The target is the cell fate regulator YlbF (YheA/YmcA/DUF963 family) from Alicyclobacillus.

Target sequence: MNSPKPVDMVELLSLTEELADAILESDEVKAYQEAEAKLQNNPKARKLLQQFQDLTEQIAELQARGVPAIHMANMLKTLESVKQELDSEPEAVLLQKSAENVENLLEQIGKQMARPLTEPYTFKKD

Starting nanobody, numbered sequentially along the chain: QVQLVESGGGLVQAGDSLRLACAASGIIDLIQAIGWFRQAPGKEREYIARIKNFDGKTYYADSVKGRYTISRDNAKNTAYLQMNSLKPEDTANYYCAASTGPFSGRLESAYNYWGQGTQVTVSS

Modelled complex:
């Protein structure tokens, strides 16, 4: 019959830092960081992202003032075009895919951490 | 600026189907994606599915793939989550969420607006 052990906060923080470091060194996170850097080094993609953000803010402000959508039709069409062009940039596609891979990694880690503490830990080796 | 209201939750038995609805109002032209998340008691909120507004592409978490279908009726400004073959493990409070950002993903931080949730309980 096992009693729960008190949490050693120094040990817990150290293990948490080791996990965080391992995540940062993963292939998934490295690929995401590389994709982010490539996006930032693509002037077209940066301009499209800025245009998207600016248009979104302008449309939201006009709608808040009661301007009907029909009077914003050109702005809405431009927003759609900017989004489509941004999503067609290789660096934006790569960033989205790499982000999904990181999200999957984090989900898998979360499932592993949620296992009952009394079950044997199983780690698959390659 | 965007309001989301979920409906369609309830008590069902394992194996049953249920359809949730997410009605959007306000500045809905800015919505780039609608997502569904769920939170079981004592757990973190988890991603289930999303639908992109522009191209209609759908994405699913592995835990629900093949059982859940997300769809959208643009005329009603409503997104739907069809849940089939329900299991007791699907018991949770279900939230819809909207993103107005340039990228959508599985993380909660990508979603600017949230509904209040609708409870789904699946008994064995």
């Amino acid at each position: 019959m096992n009693s729960p052990k008190p949490v050693d906060m120094v040990e817990l923080l150290s293990l948490t830092e080791e996990l965080a470091d391992a995540i940062l060194e993963s292939d998934e996170v490295k690929a995401y960081q590389e994709a982010e850097a490539k996006l930032q080094n693509n002037p077209k993609a940066r301009k499209l992202l800025q245009q998207f953000q600016d248009l979104t803010e302008q449309i939201a402000e006009l709608q808040a003032r009661g301007v009907p959508a029909i009077h914003m039709a050109n702005m809405l069409k431009t927003l759609e075009s900017v989004k489509q062009e941004l999503d067609s940039e290789p660096e934006a596609v790569l960033l989205q895919k790499s982000a999904e891979n990181v999200e999957n990694l984090l989900e898998q880690i979360g499932k592993q951490m949620a296992r009952p503490l009394t079950e044997p830990y199983t780690f698959k080796k390659d | 600026q965007v309001q989301l209201v979920e409906s369609g939750g309830g008590l069902v038995q394992a194996g049953d189907s249920l359809r949730l609805a997410c009605a959007a109002s306000g500045i809905i032209d800015l919505i780039q994606a609608i997502g569904w998340f769920r939170q079981a008691p004592g757990k973190e909120r988890e991603y289930i599915a999303r639908i992109k507004n522009f191209d209609g592409k759908t994405y699913y978490a592995d835990s629900v793939k093949g059982r859940y279908t997300i769809s959208r009726d643009n005329a009603k400004n409503t997104a739907y989550l069809q849940m089939n073959s329900l299991k007791p493990e699907d018991t949770a409070n279900y939230y819809c969420a909207a993103s107005t950002g340039p990228f959508s993903g599985r993380l909660e931080s990508a979603y600017n607006y949230w509904g209040q949730g609708t409870q789904v309980t699946v008994s064995s």

Every structure here is a computed model, and every outcome is predicted from those models rather than measured.

Round 1 makes two changes to the nanobody, Gln32→Leu in CDR1 and Pro102→Val in CDR3. Both original residues rest against target Phe52, and the proline also touches target Leu49 and makes a backbone hydrogen bond to Lys83. Predicted binding is weaker. The model cannot place this variant reliably, and neither change can be singled out. The starting sequence remains the template, the best design so far on which each round builds.

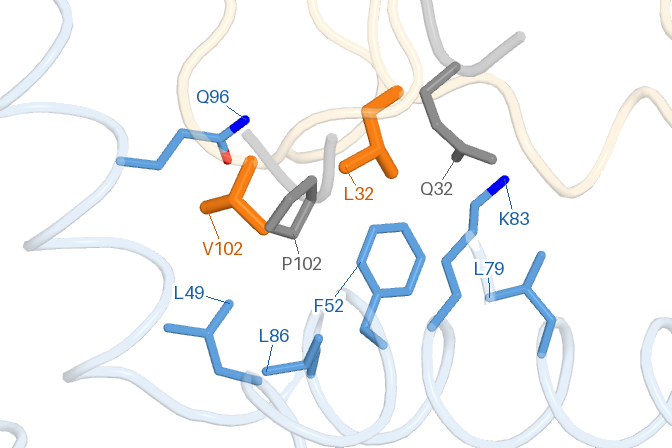
Gln32→Leu and Pro102→Val near target Leu49, Phe52 and Lys83, with old side chains in gray, new ones in orange and target residues in blue. These views use one predicted model apiece and draw its polar contacts as dashes; some don't hold up in repeat predictions, and the text doesn't count them.

Round 2 tries Phe103→Trp in CDR3, where the phenylalanine leans on target Leu95. The change is predicted to be tolerated, with no clear gain, and is not kept. The larger ring reaches target Leu49, Ala92 and Gln96 as well as Leu95, so touching more of the target is not enough by itself.

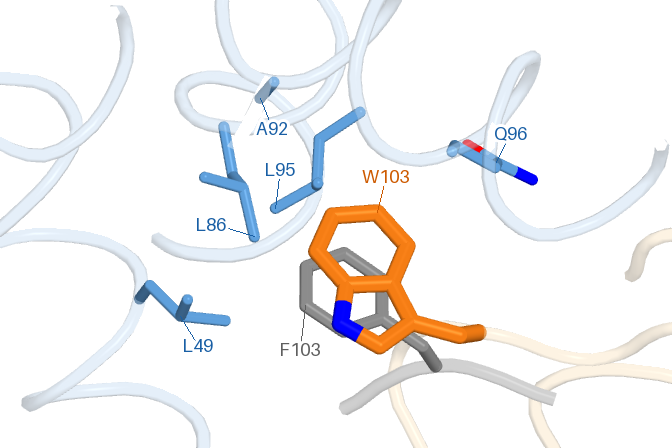
Phe103→Trp among target Leu49, Ala92, Leu95 and Gln96.

Round 3 is Gln32→Ala, which trims the side chain lying against target Phe52. The predicted effect is negative, and no dependable binding geometry emerges. Alanine is probably too short to preserve glutamine's contact with the aromatic ring.

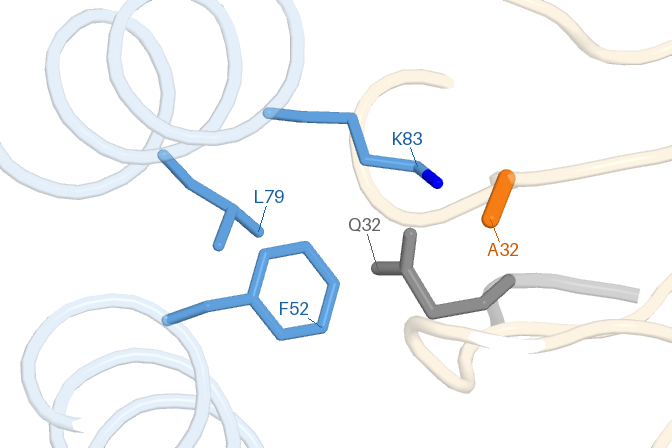
Gln32→Ala beside target Phe52, Leu79 and Lys83.

Round 4 tests Arg106→Pro in CDR3. The arginine forms a salt bridge with target Glu107 and a backbone hydrogen bond to target Glu103. Predicted affinity is about the same, so the template keeps arginine. Proline sits against target Glu103, Asn104 and Glu107, and this packing may roughly repay the lost polar interactions.

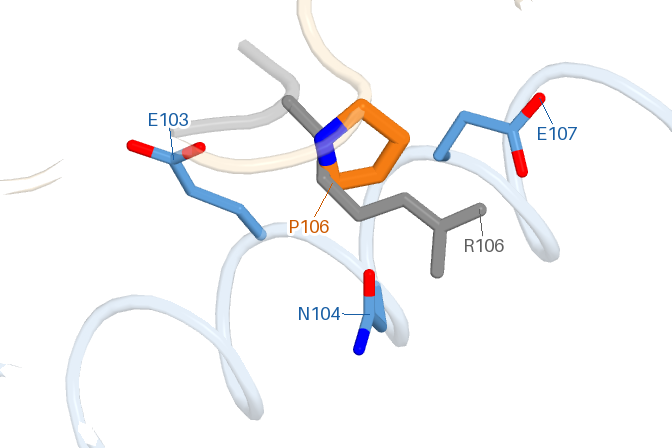
Arg106→Pro facing target Glu103, Asn104 and Glu107.

Round 5 pairs Gln32→Tyr with Pro102→Val, replacing the glutamine on target Phe52 and the proline that contacts target Leu49, Phe52 and Lys83. This is a poorer predicted binder, with no trustworthy placement to inspect. The two effects cannot be separated, although small, aliphatic and aromatic replacements for Gln32 have now all appeared in losing designs.

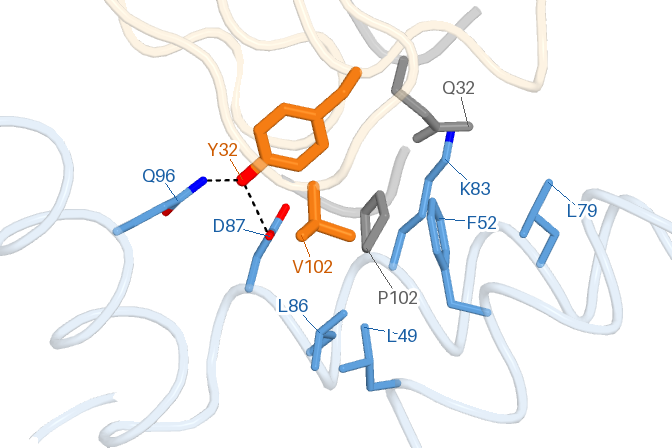
Gln32→Tyr and Pro102→Val near target Leu49, Phe52, Lys83 and Asp87.

Round 6 combines Tyr59→Val in CDR2 with Pro102→Ile. The tyrosine only grazes target Glu100, while the proline lies on target Leu49 and Phe52. Predicted affinity decreases, and the model does not settle on a complex. Isoleucine could be too bulky here, or the tyrosine could matter more than its light contact suggests.

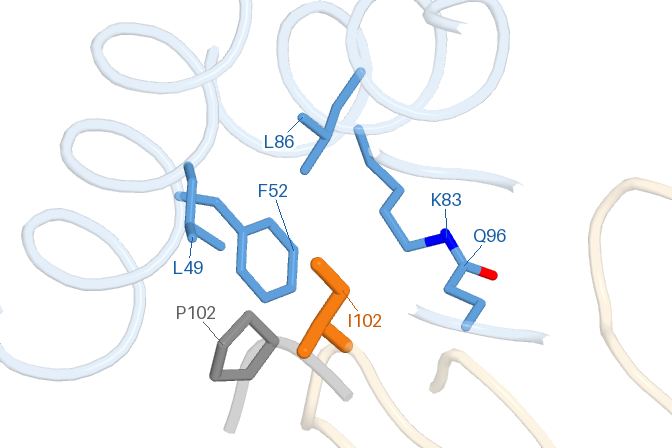
Pro102→Ile beside target Leu49, Phe52 and Lys83.

Round 7 makes Gln32→Ala together with Leu107→Gly in CDR3, cutting back side chains that touch target Phe52 and Glu103, respectively. The pair is predicted to be damaging, and the bound arrangement is uncertain. Gln32→Ala is unfavorable alone, so this says little about the leucine.

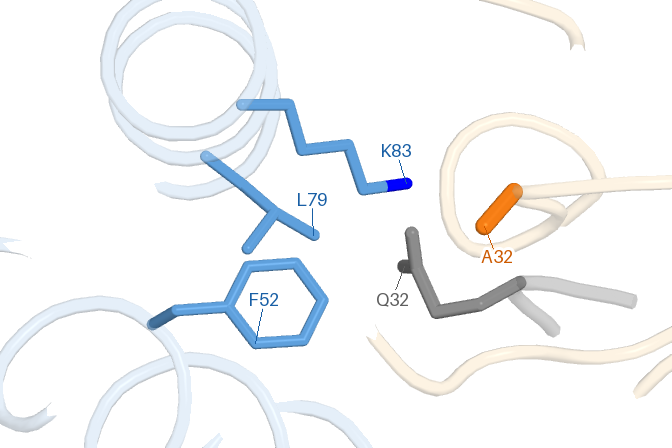
Gln32→Ala with target Phe52, Leu79 and Lys83 nearby.

Round 8 brings Pro102→Val and Phe103→Trp together. In the template, the proline contacts target Leu49, Phe52 and Lys83, and the phenylalanine contacts target Leu95. Predicted binding is stronger, and this design becomes the template.

Valine packs against the same target residues as proline, though without the backbone hydrogen bond. Tryptophan lies among target Leu39, Leu86, Ala92, Leu95 and Gln96, with hydrogen bonds to Asp87 and Gln96. Since tryptophan alone is neutral, valine makes the difference in its presence, perhaps because releasing proline's backbone constraint lets the ring seat differently. That also casts suspicion on the Gln32 changes in rounds 1 and 5, although those designs lack the tryptophan.

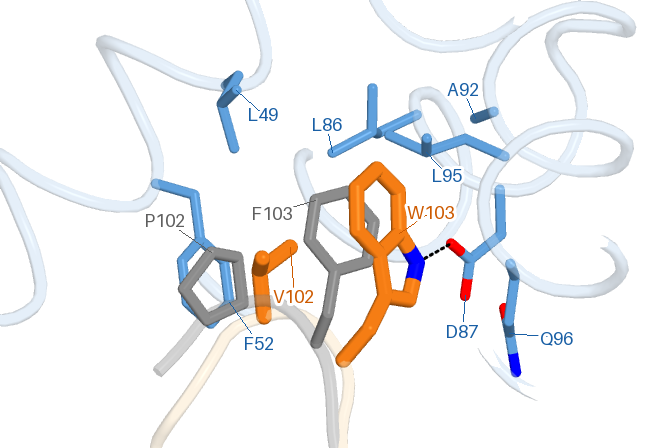
Pro102→Val and Phe103→Trp among target Leu49, Phe52, Asp87, Leu95 and Gln96.

Round 9 applies Arg106→Pro to this template. Here the arginine touches target Glu103 and bonds to it through the backbone, hydrogen bonds to Asn104 and pairs with Glu107. Predicted affinity increases greatly, and the proline is carried forward.

Proline again rests against those target residues, but now the nanobody shifts on the target. Binder Ile27 gains contact with target Ala69, binder Lys52 forms a salt bridge with target Glu100, and binder Phe54 meets target Asp87. In exchange, Val102 leaves target Lys83, and Trp103 leaves target Leu86 and Asp87. Proline plausibly stiffens the remodeled loop in a shape suited to this placement. Compared with round 4, this shows how much a change can depend on its neighbors.

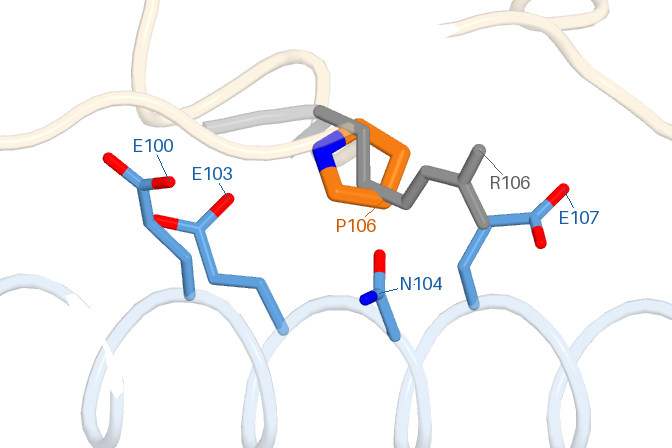
Arg106→Pro alongside target Glu100, Glu103, Asn104 and Glu107.

Round 10 tries Trp103→Phe with Ser104→Tyr. The tryptophan now covers target Leu95, Gln96, Ala99 and Glu100 and hydrogen bonds to target Glu103, while the serine's backbone bonds to target Glu100. The predicted effect is strongly negative.

Phenylalanine keeps much of the packing but loses both glutamates, having no ring NH to donate. Tyrosine bonds to target Lys83 and Gln96 instead of Glu100, and binder Val102 loses its contact with Gln96. Losing the bonds to the glutamates is a likely cost, but either change could be responsible.

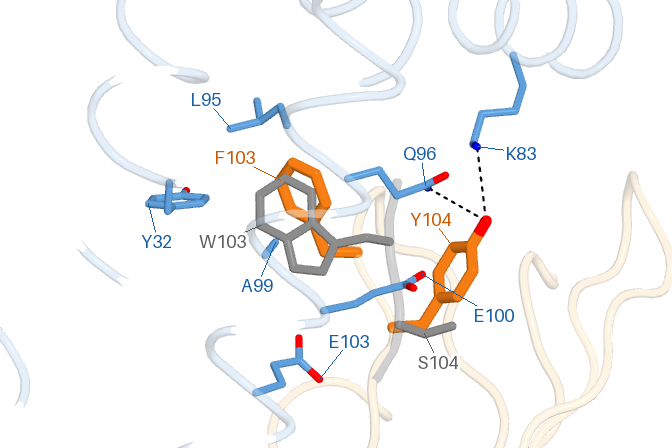
Trp103→Phe and Ser104→Tyr near target Lys83, Gln96, Glu100 and Glu103.

Round 11 is Phe54→Ile in CDR2, where the ring lies against target Gln84 and Asp87. Predicted binding is essentially unchanged, and the template keeps phenylalanine. Isoleucine touches target Lys83 instead, suggesting some freedom in the choice of hydrophobic side chain. Binder Trp103 also loses its hydrogen bond to target Glu103, so that bond alone probably does not explain round 10.

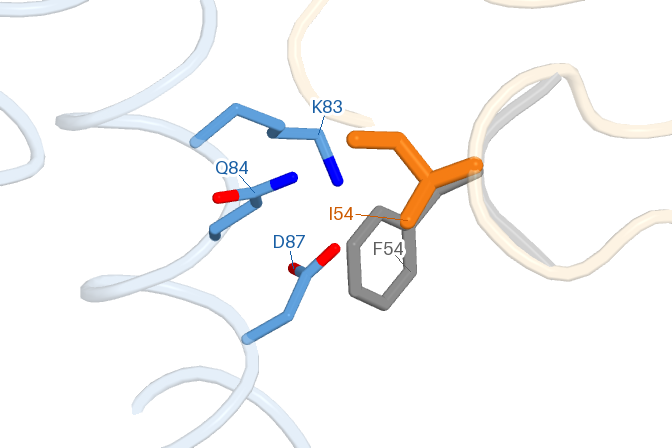
Phe54→Ile beside target Lys83, Gln84 and Asp87.

Round 12 makes Ala110→Ser in CDR3, at a residue that just brushes target Glu103. The change is predicted to be advantageous and joins the template. Serine hydrogen bonds to that glutamate, and the likely benefit is a hydroxyl donor for the carboxylate with little added bulk.

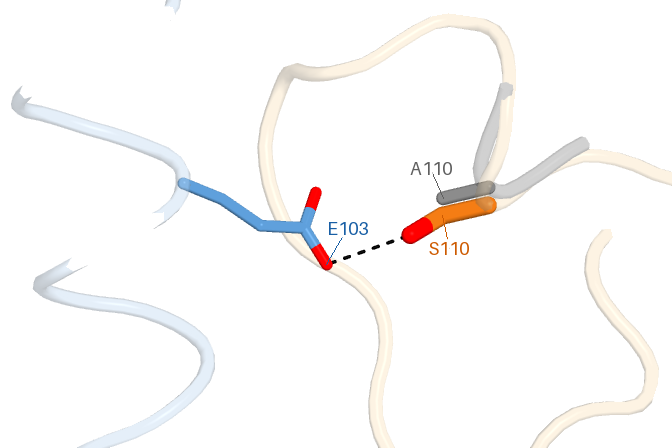
Ala110→Ser next to target Glu103.

Round 13 tests Pro106→Ala, removing the ring that sits against target Glu103, Asn104 and Glu107. The result is a far poorer predicted binder that cannot be positioned with confidence. Alanine probably supplies neither proline's rigidity and packing nor the polar contacts that arginine offers.

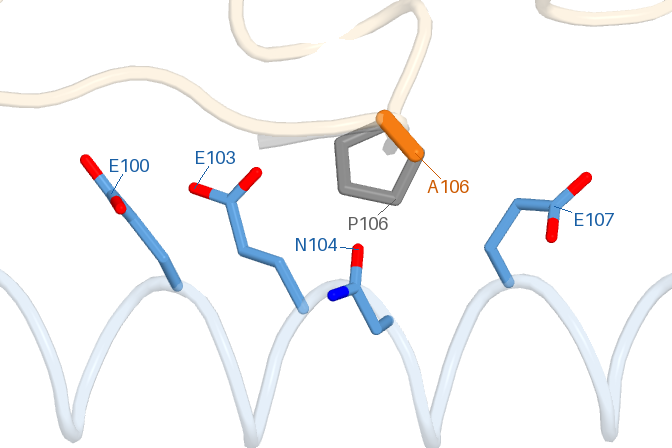
Pro106→Ala facing target Glu103, Asn104 and Glu107.

Round 14 combines Trp103→Asn with Leu107→Arg. The tryptophan spans target Leu95, Gln96, Ala99 and Glu100, and the leucine touches target Glu103, Leu106 and Glu107. Both also hydrogen bond to Glu103, the leucine through its backbone. Predicted binding is much weaker, with no reliable complex to examine. Both changes trade hydrophobic surface for polar groups, which may be the problem even near acidic residues, but their shares are unknown.

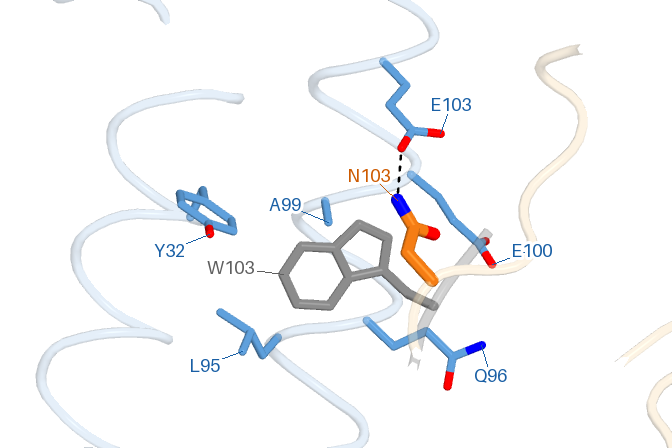
Trp103→Asn among target Leu95, Gln96, Ala99, Glu100 and Glu103.

Round 15 tries Gly101→Leu in CDR3, where the glycine makes only glancing contact with target Phe52. Predicted affinity decreases sharply, and glycine stays. No convincing placement is available to explain why. There may be no room for leucine, or the loop may need backbone angles that favor glycine.

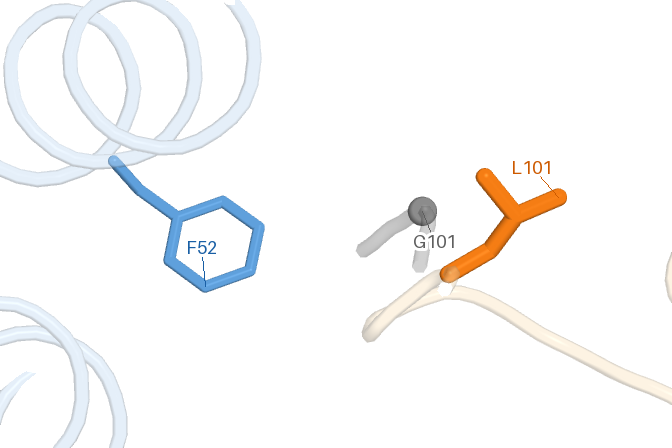
Gly101→Leu beside target Phe52.

The best design is the template from round 12, carrying Pro102→Val, Phe103→Trp, Arg106→Pro and Ala110→Ser. It is a far better predicted binder than the start, though confidence in its modeled interface is only moderate.

Final sequence: QVQLVESGGGLVQAGDSLRLACAASGIIDLIQAIGWFRQAPGKEREYIARIKNFDGKTYYADSVKGRYTISRDNAKNTAYLQMNSLKPEDTANYYCAASTGVWSGPLESSYNYWGQGTQVTVSS

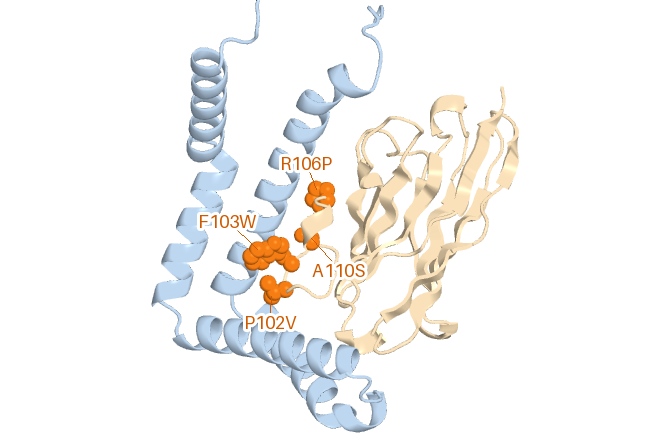
The whole final complex, with the target in pale blue, the binder in pale orange and side chains that differ from the start as orange spheres.

Against this target, the predictions favor a CDR3 that covers hydrophobic surface while offering hydrogen bonds to nearby glutamates. Valine at 102 sits on target Leu49 and Phe52, tryptophan at 103 spreads over target Leu95 to Glu100, and proline at 106 pays off once that pair is present. Target Glu103 is a polar hub, engaged by binder Trp103, the backbone at Gly105 and Leu107, and a small hydroxyl side chain at 110. Target Glu100 takes salt bridges from binder Arg50 and Lys52 and a backbone bond from Ser104. In CDR1, Gln32 rests on target Phe52, with further packing from the untested Ile27, Asp29 and Leu30. Binder position 54 accepts either phenylalanine or isoleucine.

The predictions argue against replacing the binder's Gln32, adding bulk at Gly101 or swapping Pro106 for alanine. They also disfavor shrinking Trp103 together with either a bulky residue at 104 or a charged one at 107.